The binder, an antibody Fv, covered a patch of strands and loops on 50S ribosomal protein L19 from a Candidatus Rokubacteria bacterium. The strands offered several arginines, threonines and a tryptophan, while the loops supplied acidic side chains.

Target sequence: MAKPKPEKKPATPATSRVLPMELKIGDRLVDETGEREVVGRPYTTAGGKNVRVRVQRIGEPGSRHLRTWGAHERISVKRTTAEEGKR

Starting Fv: VH: EVQLVQSGAEVKKPGSSVKVSCKASGGIFRNSDISWVRQAPGQGLEWMGVIILLLGTTNYAQKFQGRVTITADESTSTAYMELSSLRSEDTAVYYCARKPKMFAALGSWGQGTLVTVSS VL: NFMLTQPHSVSESPGKTVTISCTRSSGSIGDNGIQWYQQRPGSAPTTVIYEDSERLSGVPDRFSGSIDSSSNSASLTISGLKTEDEADYYCQSYDFSKIIFVFGGGTKLTVL

In silico complex, binder last:
């Protein structure tokens, strides 16, 4: 008998692979040095070849710094859905 | 932490080739860019080339194009750099260094491999 | 391609502050992010600063990095100098689109 449980799961960040220009404020980035939260809009540099974005370390307010990728790289992010924010 | 362990020192004659290995542990090897950087005695760091493991592509500094070959074996988590047509000015310490896919820096460096080219 | 130019050497006394410059020849210093490596004699380089100003875990906060658009340069600043800071320092940038690494020529720091 199938259980109808998937719809009741709490909204959790889904992992997505995105281009750096698709990053949104609130996205979470995880690498070998820890987890960061996107706190600014991404912007291009080097004639559109690179993308830079302002991030901060999770749990360290005021730790703002930059991350850089090639504009065509795909990066993994955790993104909370807008439905969680409506409450 | 990713650790990179390189093969031992080598003494080579001019005109020969050398192949240096770089074994990685403690990380996801395929999500790495592995660069090779050399340093002649008393000199600065000189980038030679990179292999982007996820894409299987390489790029070499123009100075070394045609003499350097960078390869990798995913089953052993090992990268290799081969430099051919050795000359005395190729005497240097050769480093491998890892850039994680989402990180801007060469975050891990091997211990270095001294290659001496002498007659 | 661009070059990164560093002074050959700098010196300063223990307890003082030193700044090592890294000037980019073409294109903007802000295009690619700047890394700094420390290399003590006989050792492999280690990362101290990445992405212009970020310290790697374990690096003392007396090490700081910055960039200056008007001079098209980056700086590594070391305050409260200690004798153990005596080393060679390299700036570096990574061009994600061309897939190349550019190193500065290196700066020898002497703590007198």
């Amino acid at each position: 008998m199938a259980k109808p449980k998937p719809e009741k799961k709490p909204a959790t960040p889904a992992t997505s692979r995105v281009l750096p220009m698709e990053l949104k404020i609130g996205d979470r980035l995880v690498d070998e040095t820890g987890e960061r939260e996107v706190v600014g809009r991404p912007y291009t540099t080097a004639g559109g070849k690179n993308v830079r974005v302002r991030v901060q370390r999770i749990g360290e307010p005021g730790s703002r710094h930059l991350r850089t990728w090639g504009a065509h790289e795909r990066i993994s992010v955790k993104r909370t859905t807008a439905e969680e924010g409506k409450r | 932490e990713v650790q990179l362990v390189q093969s031992g020192a080598e003494v080579k004659k001019p005109g020969s080739s050398v192949k240096v290995s770089c074994k990685a542990s403690g990380g996801i090897f395929r999500n790495s860019d592995i660069s090779w950087v050399r340093q002649a005695p008393g000199q600065g760091l000189e980038w030679m080339g990179v292999i982007i493991l996820l894409l299987g592509t390489t790029n070499y500094a123009q100075k070394f194009q045609g003499r350097v070959t960078i390869t990798a074996d995913e089953s052993t988590s090992t990268a290799y750099m081969e430099l051919s047509s050795l000359r005395s000015e190729d005497t240097a310490v050769y480093y491998c260094a890892r850039k994680p896919k989402m990180f801007a820096a060469l975050g891990s460096w091997g211990q270095g491999t001294l290659v001496t080219v002498s007659s | 391609n661009f070059m990164l130019t560093q002074p050959h050497s700098v010196s300063e006394s223990p307890g003082k502050t030193v700044t090592i410059s890294c000037t980019r020849s073409s294109g903007s210093i802000g295009d690619n992010g700047i890394q700094w490596y420390q290399q003590r004699p006989g050792s492999a380089p280690t990362t101290v600063i990445y992405e212009d100003s970020e310290r790697l875990s374990g690096v003392p906060d007396r090490f700081s990095g910055s960039i200056d658009s008007s001079s098209n340069s980056a700086s590594l600043t070391i305050s409260g100098l200690k004798t153990e800071d005596e080393a060679d320092y390299y700036c570096q940038s990574y061009d994600f689109s061309k897939i190349i690494f550019v190193f500065g020529g290196g700066t020898k720091l002497t703590v007198l």

All effects on binding were estimated from computed structures, and none was tested experimentally. Binder residues are labelled heavy or light and numbered sequentially along each chain, without an antibody numbering scheme. Each mutant was made from and compared with the parent sequence, meaning the best design up to that point.

## Mutant 1

Introduced into this binder, heavy p.Asn31Asp was neutral for predicted binding. Neither side chain at this CDR-H1 position made steady contact with the target. Despite new contacts from light Tyr50 and light Phe96, the starting design remained the parent sequence.

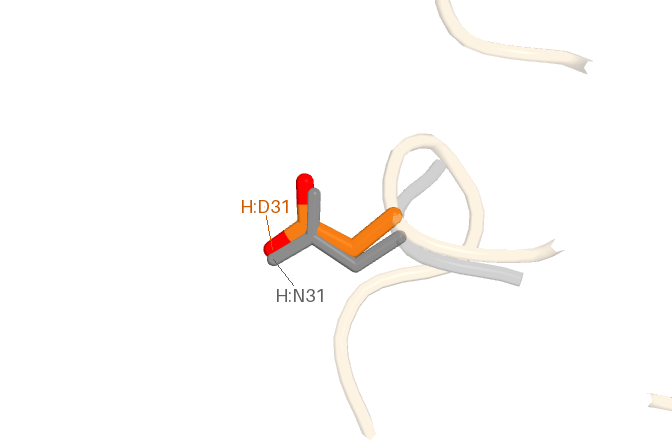
Heavy p.Asn31Asp is shown with the old side chain gray and the new orange; target residues, blue in close-ups, were too distant to draw. Here and below, any dashes link polar atoms that lie close in one sampled model; the text goes by what most predictions agree on, which may be fewer bonds.

## Mutant 2

With heavy p.Met102Ser, predicted affinity rose, and the replacement was kept. In CDR-H3, methionine had packed against target Leu29 and Ile75, whereas serine made a backbone hydrogen bond to target Trp69. The smaller residue may have let the backbone settle closer.

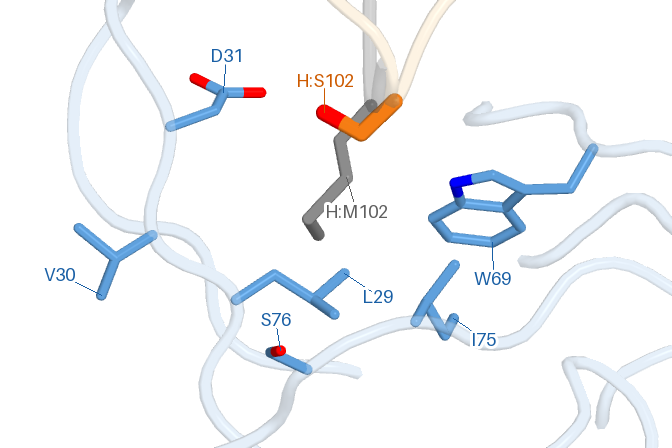
Heavy p.Met102Ser is shown with target Leu29, Trp69 and Ile75.

## Mutant 3

With light p.Gly33Gln and p.Arg55Asn in place, modelled engagement was far worse than for the parent sequence. Light Gly33 (CDR-L1) had only grazed target Arg52, and light Arg55 (CDR-L2) target Arg57. The mutant could not be placed reliably and was dropped. Glutamine may have crowded the interface, but either replacement could have been responsible.

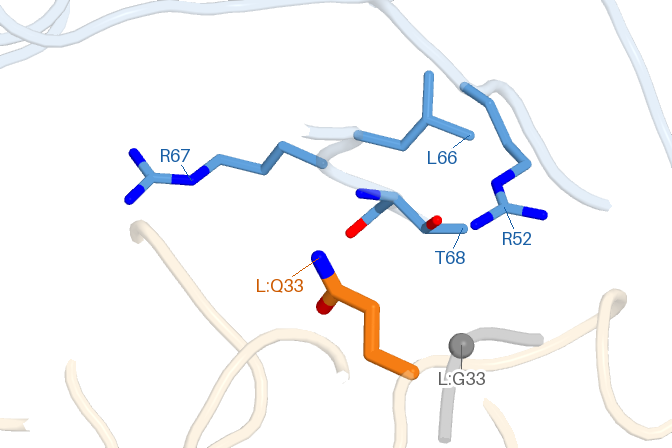
Light p.Gly33Gln is shown with target Arg52, Leu66, Arg67 and Thr68.

## Mutant 4

Together, heavy p.Thr57Ile and p.Ser102Asn were predicted to reduce affinity, and neither was kept. Heavy position 57, in CDR-H2, had no steady contact before or after. Asparagine lost serine's backbone bond to target Trp69 and merely brushed nearby residues, a plausible cause that this pairing could not isolate.

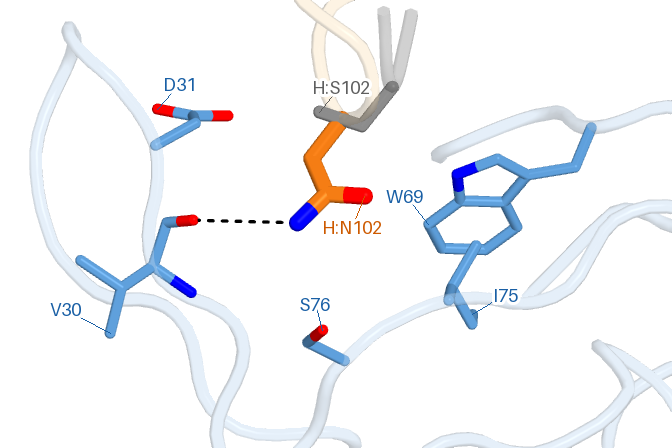
Heavy p.Ser102Asn is shown with target Asp31, Trp69 and Ile75.

## Mutant 5

Introduced alone, heavy p.Ser102Lys was a large setback for predicted binding. Serine's backbone bond to target Trp69 gave way to an uncertain binding arrangement, so serine stayed. A long, positively charged side chain probably fitted this partly hydrophobic site poorly.

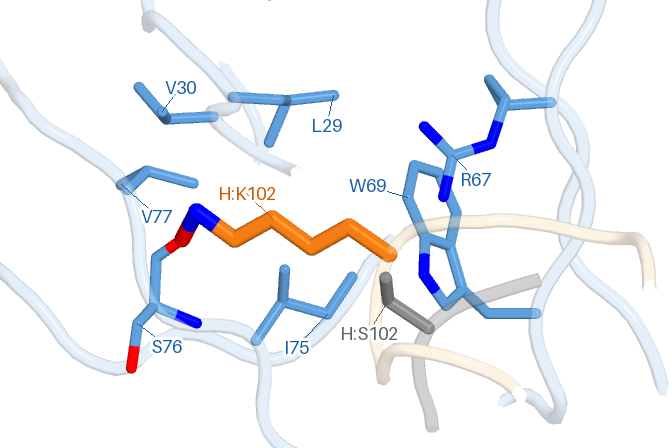
Heavy p.Ser102Lys is shown with target Leu29, Arg67, Trp69 and Ile75.

## Mutant 6

With light p.Glu51Val, computed affinity fell sharply. This CDR-L2 glutamate had formed a salt bridge with target Arg52, packed along target Leu66 to Thr68, and hydrogen-bonded to that threonine's backbone and side chain. Valine's side chain can supply neither charge nor hydrogen bonds, which likely explained why no dependable complex emerged. Glutamate was retained.

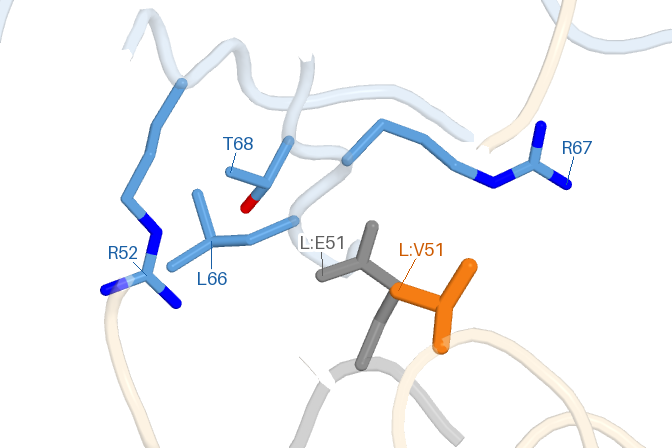
Light p.Glu51Val is shown with target Arg52, Leu66, Arg67 and Thr68.

## Mutant 7

With light p.Gly30Glu and p.Phe96Tyr in place, the target was engaged better in the model, and both entered the parent sequence. Light position 30, in CDR-L1, kept its backbone bond to target Arg52. In CDR-L3, tyrosine preserved the packing on target Thr68, Trp69 and Gly70, adding contact with target Asn50 and a hydrogen bond to the target Thr68 backbone. Its hydroxyl offered a likely explanation, although the glutamate may also have contributed.

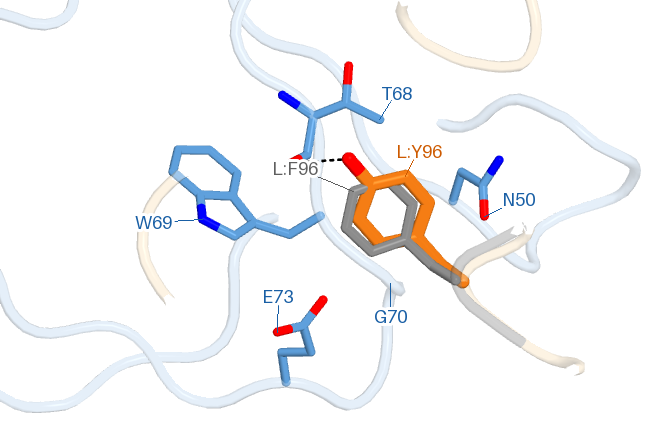
Light p.Phe96Tyr is shown with target Asn50, Thr68, Trp69 and Gly70.

## Mutant 8

Light p.Glu51Ser was predicted to be strongly affinity-reducing and was discarded. Glutamate had held target Arg52 and Thr68, while serine left the binder without a convincing placement. Taken with the valine result, this suggested that the position needed glutamate's charge and reach, beyond simple polarity.

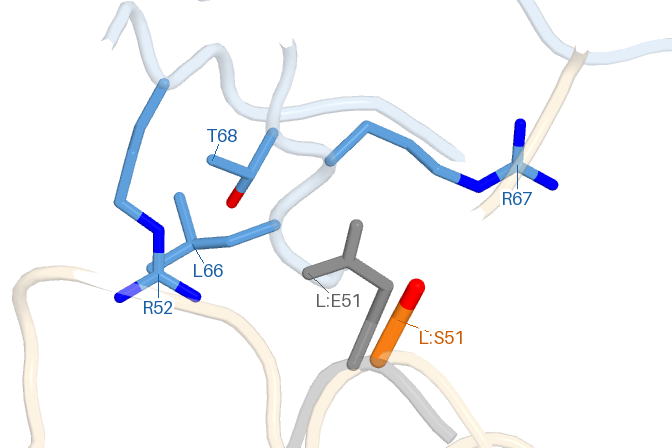
Light p.Glu51Ser is shown with target Arg52, Leu66, Arg67 and Thr68.

## Mutant 9

Introduced together, heavy p.Phe103Arg and light p.Tyr96Phe set predicted binding far back and were dropped. In CDR-H3, arginine traded packing on target Asp31 and Thr33 for a salt bridge with target Glu32 and contact with target Arg67. Light Phe96 touched target Glu73 but lost the hydrogen bond to target Thr68 and the packing on target Asn50. Elsewhere, heavy Ser102 gained hydrogen bonds and light Asp31 stopped packing on target Thr45. The new polar contacts apparently could not repay the combined losses.

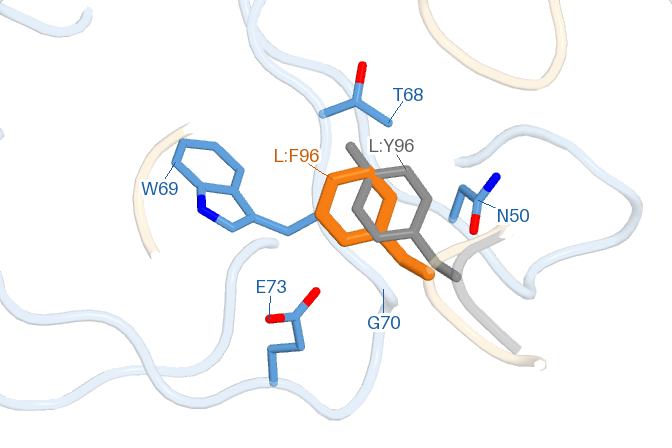
Light p.Tyr96Phe is shown with target Asn50, Thr68, Trp69 and Glu73.

## Mutant 10

With light p.Arg55Tyr, expected affinity fell steeply, so arginine stayed. It had made no steady target contact in the parent sequence, yet the tyrosine mutant could not be positioned with confidence. The contacts did not explain this loss.

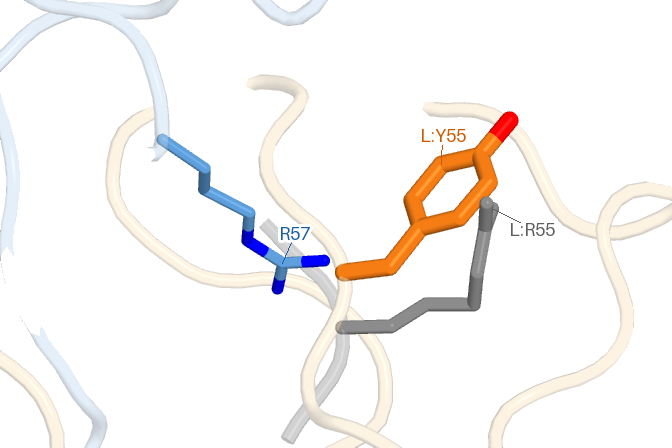
Light p.Arg55Tyr is shown with target Arg57.

## Mutant 11

With light p.Asp52Gln in place, modelled engagement was far poorer, and the parent sequence stood. This CDR-L2 aspartate had provided a second salt bridge to target Arg52. Neutral glutamine yielded no reliable complex, suggesting that the arginine needed both acidic partners.

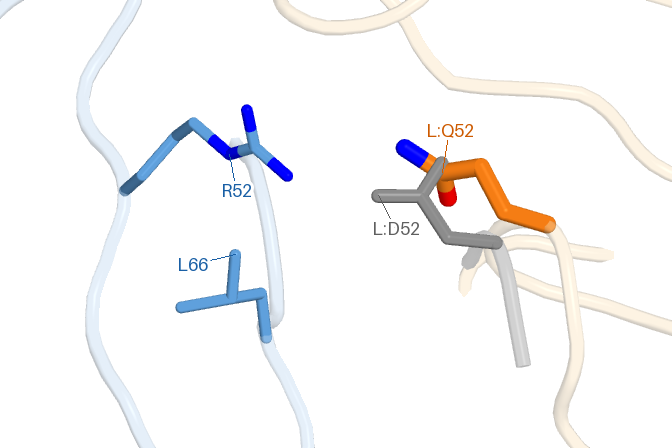
Light p.Asp52Gln is shown with target Arg52 and Leu66.

## Mutant 12

Heavy p.Ser102Asn with light p.Ser53Thr was predicted to enhance affinity, and both were carried forward. Heavy Ser102, which by now packed on target Asp31, gave way to an asparagine that made a backbone bond to target Trp69, hydrogen-bonded to target Glu73 and packed on target Ile75. Light position 53, in CDR-L2, only grazed target His65 either way. The contacts pointed toward asparagine, but mutant 4 had carried it and fared worse, so any benefit seemed to depend on the surrounding sequence.

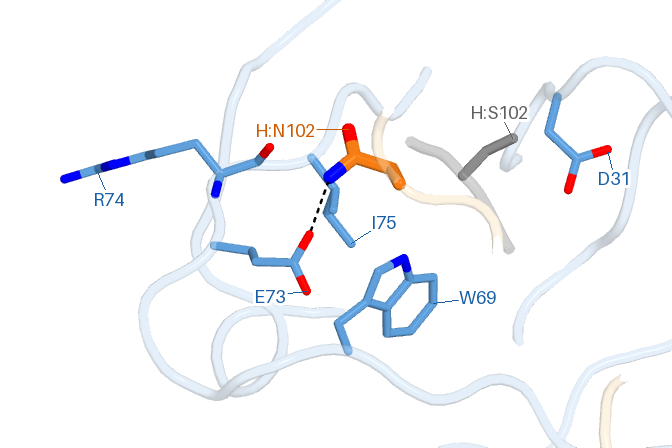
Heavy p.Ser102Asn is shown with target Asp31, Trp69, Glu73 and Ile75.

## Mutant 13

Introduced into this binder, heavy p.Phe103Thr was a setback for computed binding and was not kept. Threonine still packed on target Asp31 but no longer on target Thr33, probably for lack of the ring's breadth. Neighbouring heavy Asn102 also exchanged its bond to target Glu73 for a backbone bond to target Arg67.

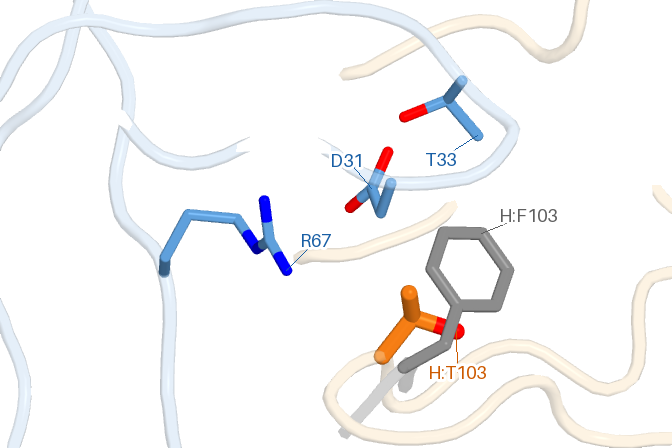
Heavy p.Phe103Thr is shown with target Asp31, Thr33 and Arg67.

## Mutant 14

With light p.Glu30Lys, predicted affinity fell greatly, and glutamate stayed. The backbone bond to target Arg52 survived, although light Tyr50 lost its hydrogen bond to target Thr33. Since both glycine and glutamate had been tolerated, a positive charge near that arginine was the likely problem.

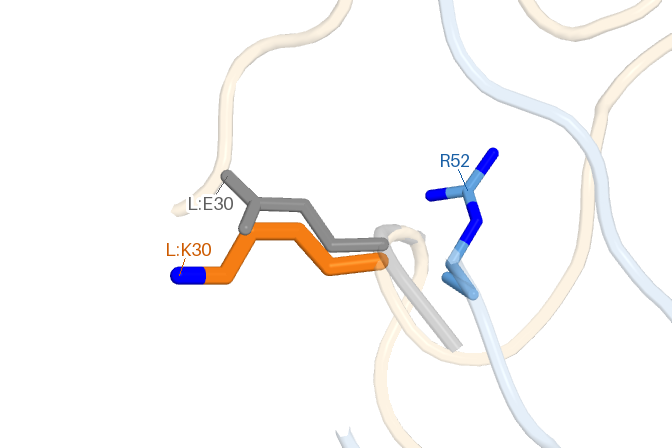
Light p.Glu30Lys is shown with target Arg52.

## Mutant 15

With heavy p.Asn31Asp and light p.Tyr96Phe in place, the target was engaged less well in the model, and neither was adopted. Heavy position 31 still lacked steady contact. Phenylalanine lost the bond to target Thr68 and the packing on target Asn50, while heavy Asn102 let go of target Glu73 and Ile75. Because the heavy replacement had earlier been neutral alone, the missing hydroxyl was the likelier cause.

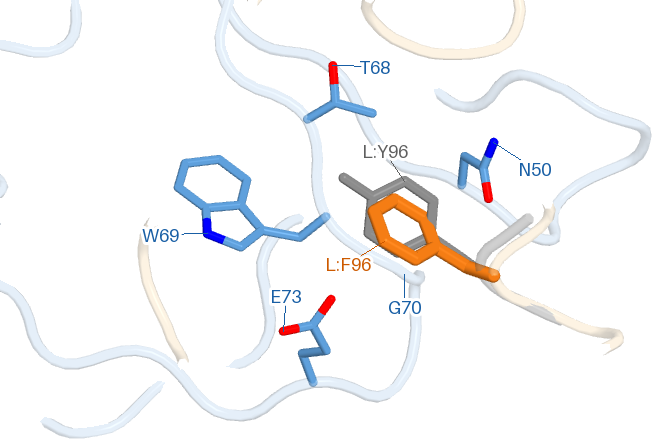
Light p.Tyr96Phe is shown with target Asn50, Thr68, Trp69 and Gly70.

## Mutant 16

Heavy p.Thr57Ile with light p.Tyr96Phe was predicted to be affinity-reducing, leaving the parent sequence unchanged. Heavy position 57 again made no steady contact. Phenylalanine kept all of tyrosine's packing and lost only the hydrogen bond to the target Thr68 backbone. This supported a role for that bond, although a cost from isoleucine could not be excluded.

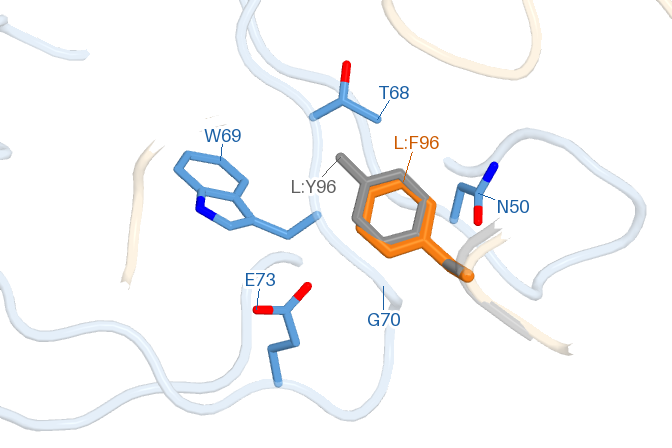
Light p.Tyr96Phe is shown beside target Asn50, Thr68, Trp69 and Gly70.

## Mutant 17

Introduced together, light p.Glu54Leu and p.Tyr96Thr were a major setback for predicted binding and were discarded. Light Glu54, in CDR-L2, had formed a salt bridge with target Arg57 and packed on target His65, while light Tyr96 had covered target Asn50 and Thr68 to Gly70. Without the charge and the ring, no trustworthy placement emerged, and their contributions could not be separated.

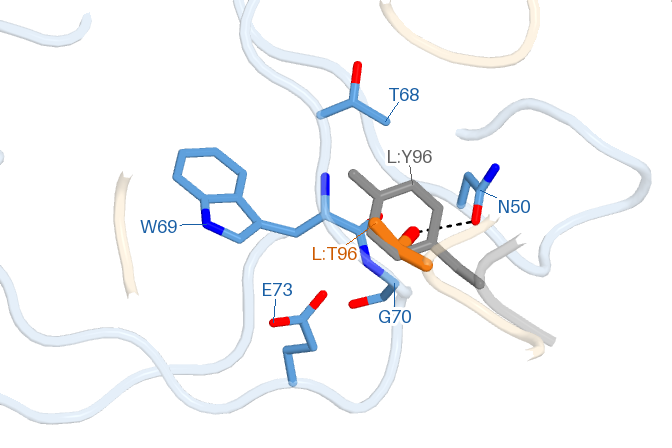
Light p.Tyr96Thr is shown with target Asn50, Thr68, Trp69 and Gly70.

## What the predictions favored

The best design was mutant 12, which differed from the start by heavy p.Met102Asn and light p.Gly30Glu, p.Ser53Thr and p.Phe96Tyr. Its interface was modelled with confidence, and its predicted binding was far better than the starting design's.

Final Fv: VH: EVQLVQSGAEVKKPGSSVKVSCKASGGIFRNSDISWVRQAPGQGLEWMGVIILLLGTTNYAQKFQGRVTITADESTSTAYMELSSLRSEDTAVYYCARKPKNFAALGSWGQGTLVTVSS VL: NFMLTQPHSVSESPGKTVTISCTRSSGSIEDNGIQWYQQRPGSAPTTVIYEDTERLSGVPDRFSGSIDSSSNSASLTISGLKTEDEADYYCQSYDYSKIIFVFGGGTKLTVL

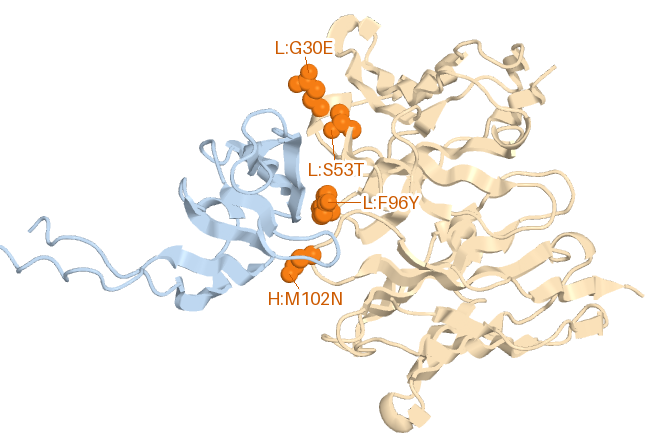
The final complex is shown with the target pale blue, the binder pale orange and the side chains that differ from the start as orange spheres.

The predictions favored an acidic CDR-L2 facing the target's arginines: light Glu51 and Asp52 at target Arg52 and, less directly tested, light Glu54 at target Arg57. They also favored aromatic rings at heavy 103, over target Asp31 and Thr33, and at light 96, where tyrosine could hydrogen-bond to the target Thr68 backbone. Heavy 102 suited a compact, neutral polar residue, either serine or asparagine depending on context. Heavy Arg98, paired with target Glu32, and the hydrogen-bonding light Asp31 and Tyr50 also supported the interface but were never varied.

The models argued against removing the CDR-L2 acids, placing lysine at light 30 or heavy 102, or giving up either ring. They also suggested caution at light Gly33 and Arg55, where scant contact with the target was no guarantee that a replacement would be tolerated.